Engineer: What surface does the binder cover on our target, the C-type lectin domain of mouse C-type lectin domain family 5 member A?

The target sequence is: HQGKCFFFSFSESPWKDSMDYCATQGSTLAIVNTPEKLKYLQDIAGIENYFIGLVRQPGEKKWRWINNSVFNGNVTNQDQNFDCVTIGLTKTYDAASCEVSYRWICE

The starting minibinder, 90 residues long, is: NGFSRPNVKVRLMRRRVVEINGHRYILDVLRLQVSDGEKLWGVFMEELDEDGNVIKEDLLVFPDDPSKSDEELIREFLREAIEHLRILVQ

Modelled complex:
Amino acid sequence: HQGKCFFFSFSESPWKDSMDYCATQGSTLAIVNTPEKLKYLQDIAGIENYFIGLVRQPGEKKWRWINNSVFNGNVTNQDQNFDCVTIGLTKTYDAASCEVSYRWICE
Amino acid sequence: NGFSRPNVKVRLMRRRVVEINGHRYILDVLRLQVSDGEKLWGVFMEELDEDGNVIKEDLLVFPDDPSKSDEELIREFLREAIEHLRILVQ
């Protein structure tokens, strides 16, 4: 538990279940707020997509980390029904449906 | 089987087989080197069924700590992985 430890699931779940899993371990979905952190997490993620702790409220355009800080970067693949974010193959923050199952990263 | 990524050099440093609350696991402590040369550690956790087949896999990733020996880190990361699994299978 010293320093930043990351858990990479190899199972898939919707976003809420992924966040609940992290909470059972005393953690949260990962906050990936620097380019350096994004890069090395994506190298480990490989070709799979992983939920992280970046979301928006339905109908809102502004993305927020789960610690309430605002994300001012670019989120790709946007759609009005995509209120969650994954990272992985594309080296970008990708909008995704919160109800579709993906792997996830806890921090 | 085993953890592999095209942009990560992976070296197996230690393997342990453990049983936690009736669940059997193989724990592989891995040295990871990502594409920028940054050095990290991992514990790859495989759960086994009665026949020895892998039924679940997960990965923990830890930062390197150059103030500690590899042996100290391996022991620490095994302890962390076992605690993670104890919480999971309670």

Analyst: It covers an exposed, aromatic strand edge, from target Phe6 to the loop residue Phe10, and helical patches around target Tyr21 and Gln25 and around Asp43 and Ile44. The binder's fourth strand pairs with that edge. Every structure and outcome here is computed, and none rests on a binding measurement.

Engineer: The starting design is our baseline until something beats it. What does the first trial, p.Arg5Val + p.Val8Asn in the binder, do?

Analyst: It is predicted to destabilize the complex greatly. Binder Arg5, in a loop, hydrogen bonds to the backbone of target Ile44 and Ala45, whereas valine only grazes that patch. Binder Asn8 gives up valine's contact with target Asp43. Either mutation may loosen the loop's hold.

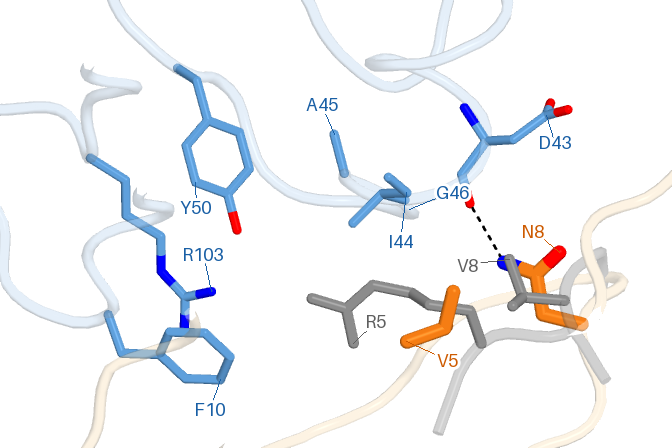
Binder p.Arg5Val + p.Val8Asn near target Asp43, Ile44 and Ala45, with old side chains gray, new ones orange and target residues blue. Only one of the repeated predictions is pictured each time, with dashes for its possible hydrogen bonds; a bond that most other predictions lack is treated as absent in the text.

Engineer: And p.Asn21Arg + p.Glu57Gln + p.Leu88Glu?

Analyst: A large predicted gain, and all three enter the baseline. On the binder's helix, Glu88 lies against target Tyr21 as leucine does, but adds a hydrogen bond, and a carboxylate suits a tyrosine hydroxyl. Binder Gln57 keeps the contact with target Phe10, while binder Arg21 has no lasting contact. The new bond is a plausible cause, though no variant isolates it.

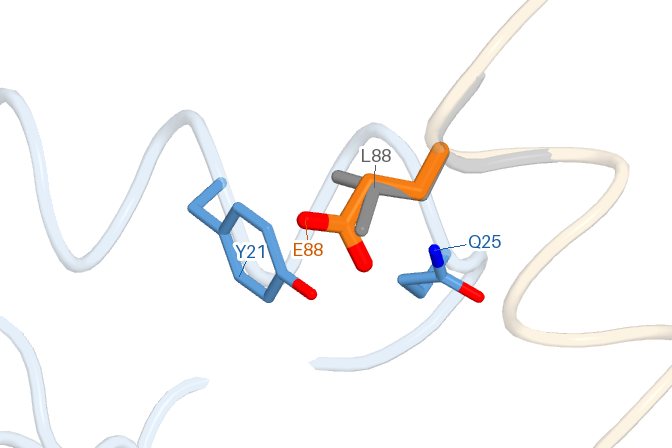
Binder p.Leu88Glu beside target Tyr21 and Gln25.

Engineer: How does p.Ser4Glu + p.His84Tyr compare with that baseline?

Analyst: It ranks far worse. In the binder's helix, the His84 side chain hydrogen bonds to target Tyr21 and Gln25. Tyrosine keeps the packing but loses the side-chain bond to Gln25, suggesting that the smaller ring places its polar atoms better. Binder loop position 4 makes no regular contact either way.

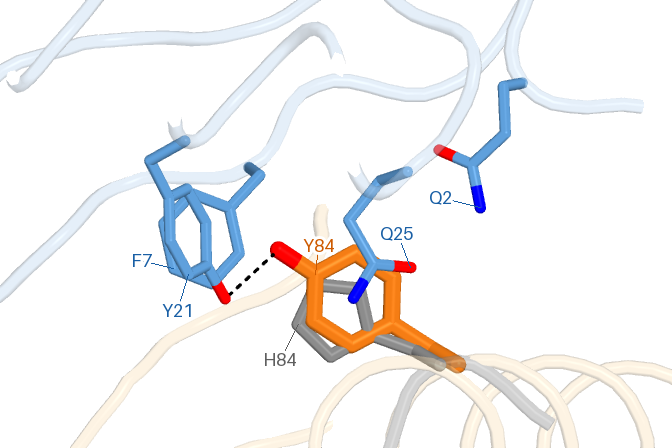
Binder p.His84Tyr among target Phe7, Tyr21 and Gln25.

Engineer: What about p.Phe44Leu + p.Val61Phe + p.Phe62Trp?

Analyst: That variant is far less likely to bind, by the model, and cannot be placed reliably. In the baseline's strands, binder Phe44 meets target Phe10, binder Val61 fits against target Phe8 and Ile44, and binder Phe62 touches target Cys5. Larger side chains at 61 and 62 may crowd the paired strands.

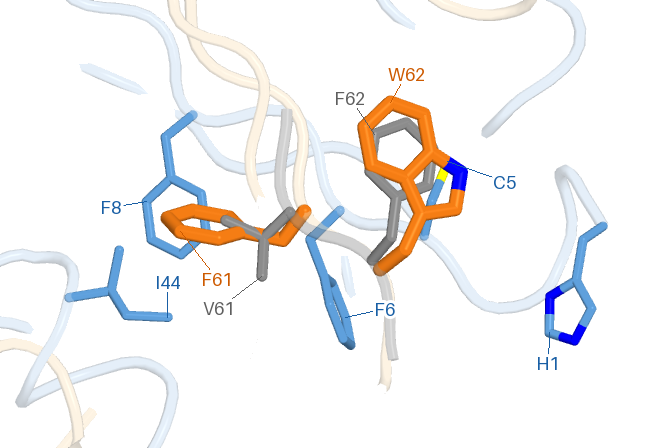
Binder p.Val61Phe + p.Phe62Trp laid onto the baseline pose, near target Cys5, Phe6, Phe8 and Ile44.

Engineer: What happens with p.Phe3Tyr + p.Arg5Lys + p.Asp58Asn?

Analyst: Predicted affinity is about unchanged, so the baseline stays. Binder Lys5 loses arginine's hold on target Ile44 and Ala45, but binder Tyr3 gains a hydrogen bond to the Ile44 backbone, perhaps compensating. Binder Asn58, like aspartate, touches target Phe7 and bonds to the Phe10 backbone, so the charge seems dispensable.

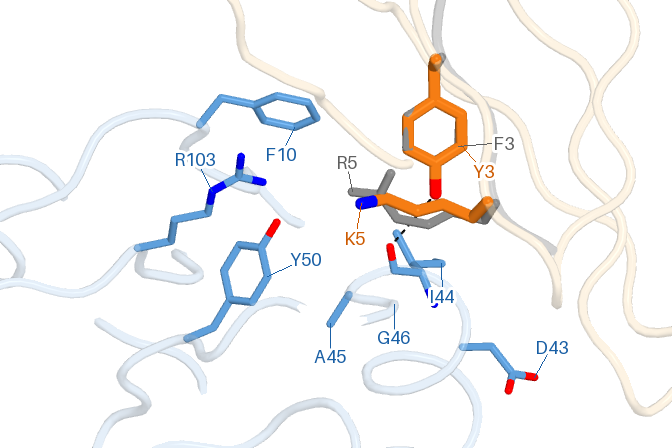
Binder p.Phe3Tyr + p.Arg5Lys near target Phe10, Ile44, Ala45 and Arg103.

Engineer: And p.Phe44Trp + p.Glu80Leu + p.Ile87Gln?

Analyst: Predicted affinity decreases sharply. Binder Ile87, on the helix, rests against target Gln25, while glutamine only skims it, possibly weakening the helix's hold. Binder Trp44 still meets target Phe10, and binder position 80 stays out of contact, but neither can be cleared of a role.

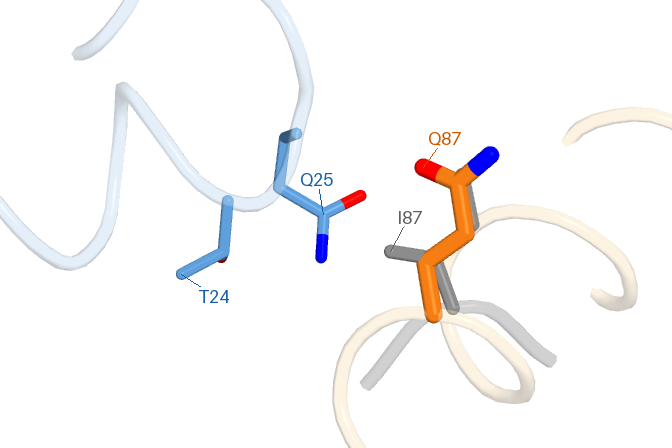
Binder p.Ile87Gln beside target Thr24 and Gln25.

Engineer: How does p.Ile87Asn + p.Glu88Tyr fare?

Analyst: It is a large predicted loss. Binder Asn87 hardly reaches target Gln25, and binder Tyr88 lies against target Tyr21 without glutamate's hydrogen bond. This end of the helix appears to need both nonpolar packing and a well-placed acceptor.

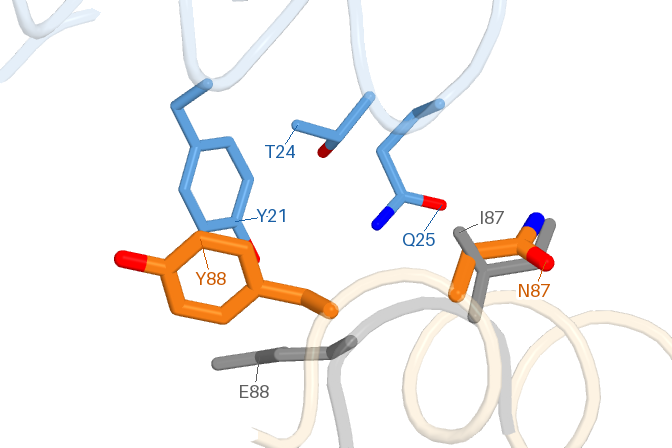
Binder p.Ile87Asn + p.Glu88Tyr facing target Tyr21, Thr24 and Gln25.

Engineer: What about p.Phe3Val + p.Glu88Pro?

Analyst: It ranks far worse. Binder Val3 loses the ring's contact with target Phe10. Binder Pro88 leaves target Tyr21, and binder His84 loses its backbone bond to target Gln25, perhaps because proline distorts the helix.

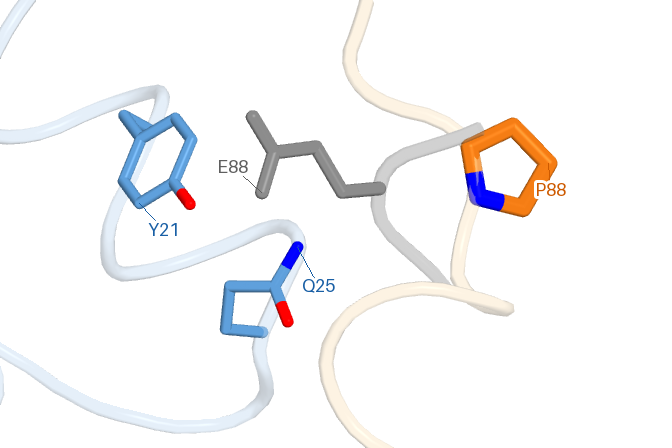
Binder p.Glu88Pro near target Tyr21 and Gln25.

Engineer: And p.Val34Asp + p.Ile87Gln?

Analyst: The pair is predicted to destabilize the complex strongly. Val34, in the binder's second strand, sits against target Asp43 and Ile44. Aspartate loses Ile44 and puts a negative charge beside Asp43, which probably repels it. Binder Gln87 again only brushes target Gln25, so both mutations may contribute.

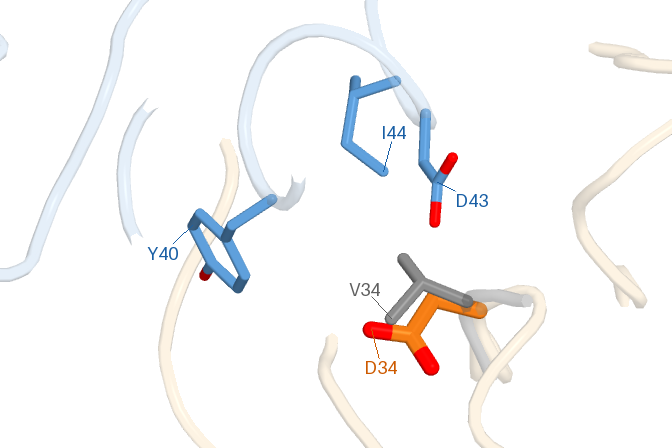
Binder p.Val34Asp beside target Tyr40, Asp43 and Ile44.

Engineer: What does p.Gln57Phe + p.Glu88Trp do?

Analyst: It makes binding far less likely, by the model. No dependable arrangement emerges, so there are no new contacts to explain it. Tryptophan cannot reproduce glutamate's acceptor role toward target Tyr21, and phenylalanine adds bulk beside target Phe10. Either might matter.

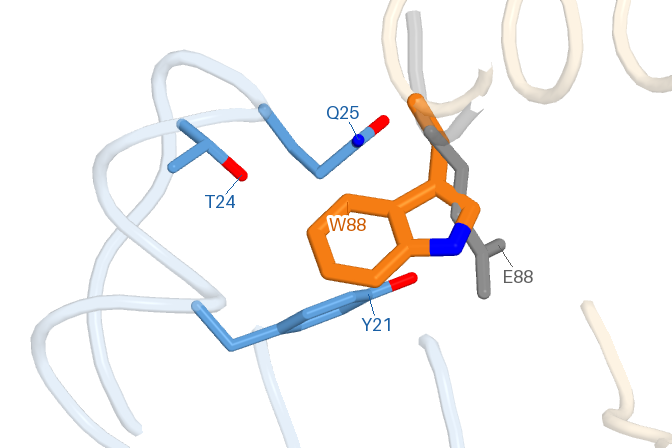
Binder p.Glu88Trp near target Tyr21, Thr24 and Gln25.

Engineer: How about p.Val34Met + p.Phe44Tyr?

Analyst: It ranks about level, and the baseline is kept. Binder Met34 drops the contact with target Asp43 but retains Ile44, and binder Tyr44 still meets target Phe10. Keeping one position nonpolar and the other aromatic seems enough here.

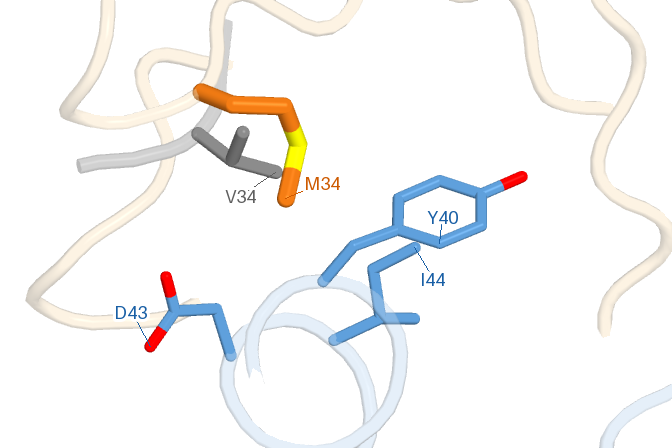
Binder p.Val34Met beside target Tyr40, Asp43 and Ile44.

Engineer: And p.Phe3Ser + p.Phe44Tyr + p.Glu88Tyr?

Analyst: Predicted affinity decreases steeply. Binder Ser3 loses target Phe10, nearby binder Arg5 lets go of target Ile44 and Ala45, and binder Tyr88 lacks the bond to target Tyr21. Since Tyr44 is tolerated in the previous trial, the other mutations are the likelier causes.

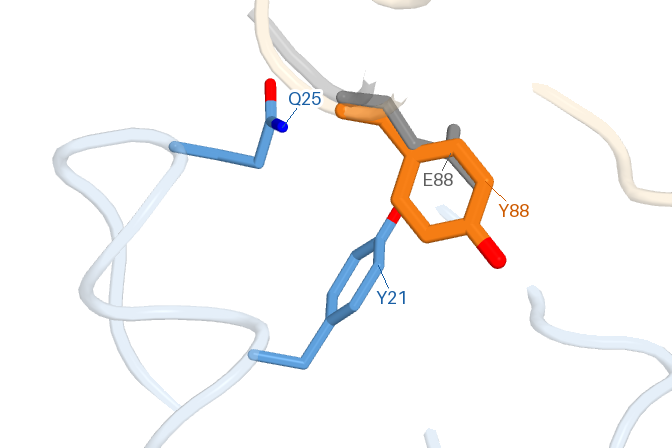
Binder p.Glu88Tyr beside target Tyr21 and Gln25.

Engineer: What comes of p.Gln57Ala + p.Val61Met?

Analyst: A large predicted loss, with no trustworthy placement. Both lie in the binder's pairing strand. Alanine removes most of the side chain that meets target Phe10, and methionine may fit less well against target Phe8 and Ile44 than compact, strand-favoring valine.

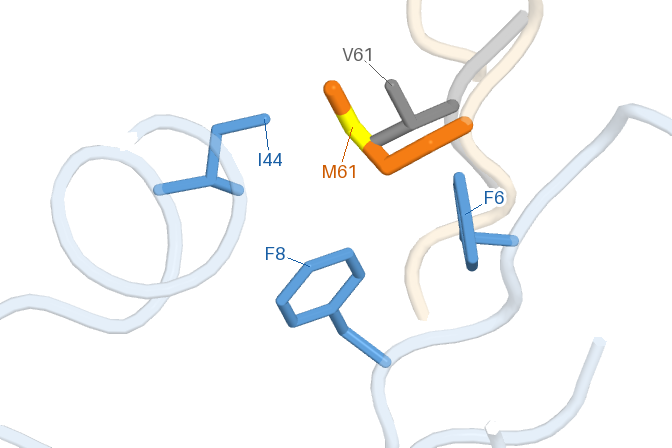
Binder p.Val61Met laid onto the baseline pose, near target Phe6, Phe8 and Ile44.

Engineer: And p.Phe3Trp + p.Arg5Pro + p.Leu59Glu?

Analyst: By the model, it is much less likely to bind, and its position is uncertain. Proline cannot supply arginine's bond to target Ile44, tryptophan enlarges the ring beside target Phe10, and glutamate brings charge to the aromatic edge where binder Leu59 pairs with target Phe8. Any of these could be responsible.

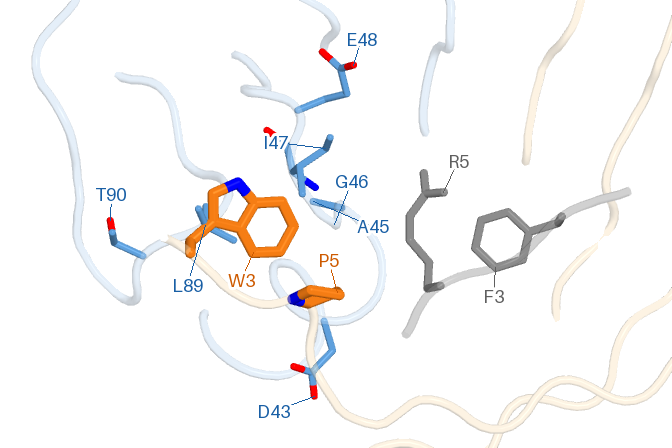
Binder p.Phe3Trp + p.Arg5Pro laid onto the baseline pose, near target Asp43, Ala45 and Gly46.

Engineer: What about p.Asp36Ser + p.Arg75Glu?

Analyst: Predicted affinity increases, and both join the baseline. In a binder loop, Asp36 grazes target Lys39, while Ser36 grazes target Asp43. Binder position 75, on the helix, has no lasting contact before or after. Removing a negative charge near Asp43 might help, but the contacts do not explain the gain.

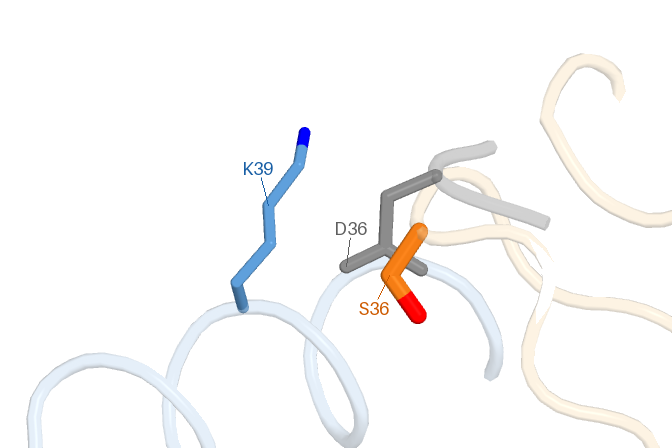
Binder p.Asp36Ser near target Lys39.

Engineer: And p.Val34Leu + p.Leu59Pro + p.Pro63Val?

Analyst: It ranks far worse, with no reliable bound arrangement. Binder Leu59 shares a backbone hydrogen bond with target Phe8, and proline, lacking an amide hydrogen, probably disrupts the strand pairing. The other mutations alter residues touching target Asp43, Ile44 and Gly3, and may also contribute.

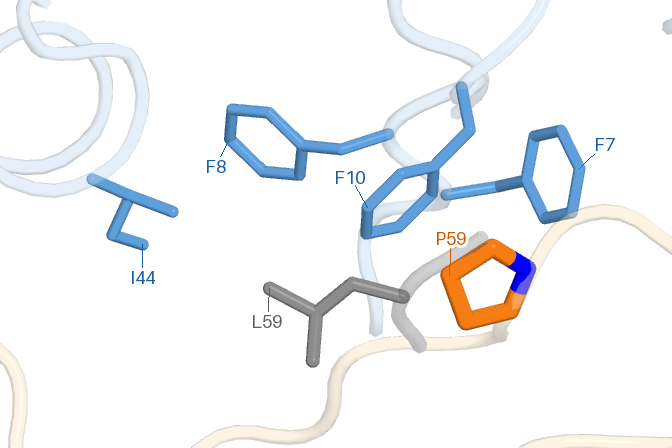
Binder p.Leu59Pro beside target Phe7, Phe8 and Phe10.

Engineer: Which design is best overall?

Analyst: The one carrying p.Asn21Arg + p.Asp36Ser + p.Glu57Gln + p.Arg75Glu + p.Leu88Glu. It ranks far better than the start, and its interface is predicted with confidence.

Its sequence is: NGFSRPNVKVRLMRRRVVEIRGHRYILDVLRLQVSSGEKLWGVFMEELDEDGNVIKQDLLVFPDDPSKSDEELIEEFLREAIEHLRIEVQ

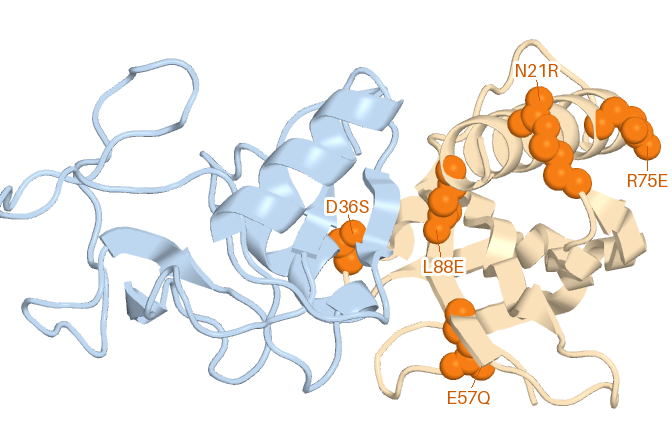
The final complex, with the target pale blue, the binder pale orange and side chains that differ from the start as orange spheres.

Engineer: So what does this target want from a binder?

Analyst: The predictions favor a strand paired with target Phe6 and Phe8, with nonpolar Leu59 and compact Val61 on the binder. Against target Tyr21 and Gln25, they favor a binder helix offering hydrogen bonds from His84 and Glu88 and packing from Ile87. They also favor aromatic rings at binder positions 3 and 44 beside target Phe10, a nonpolar binder residue 34 against target Ile44, and a loop donor such as binder Arg5 for the Ile44 backbone.

Because the mutations come in groups, these individual preferences are inferred. The predictions argue against extra bulk at binder position 61, proline in the pairing strand or contacting helix, negative charge at 34 or 59, polar amides at 87, and aromatic replacements for Glu88.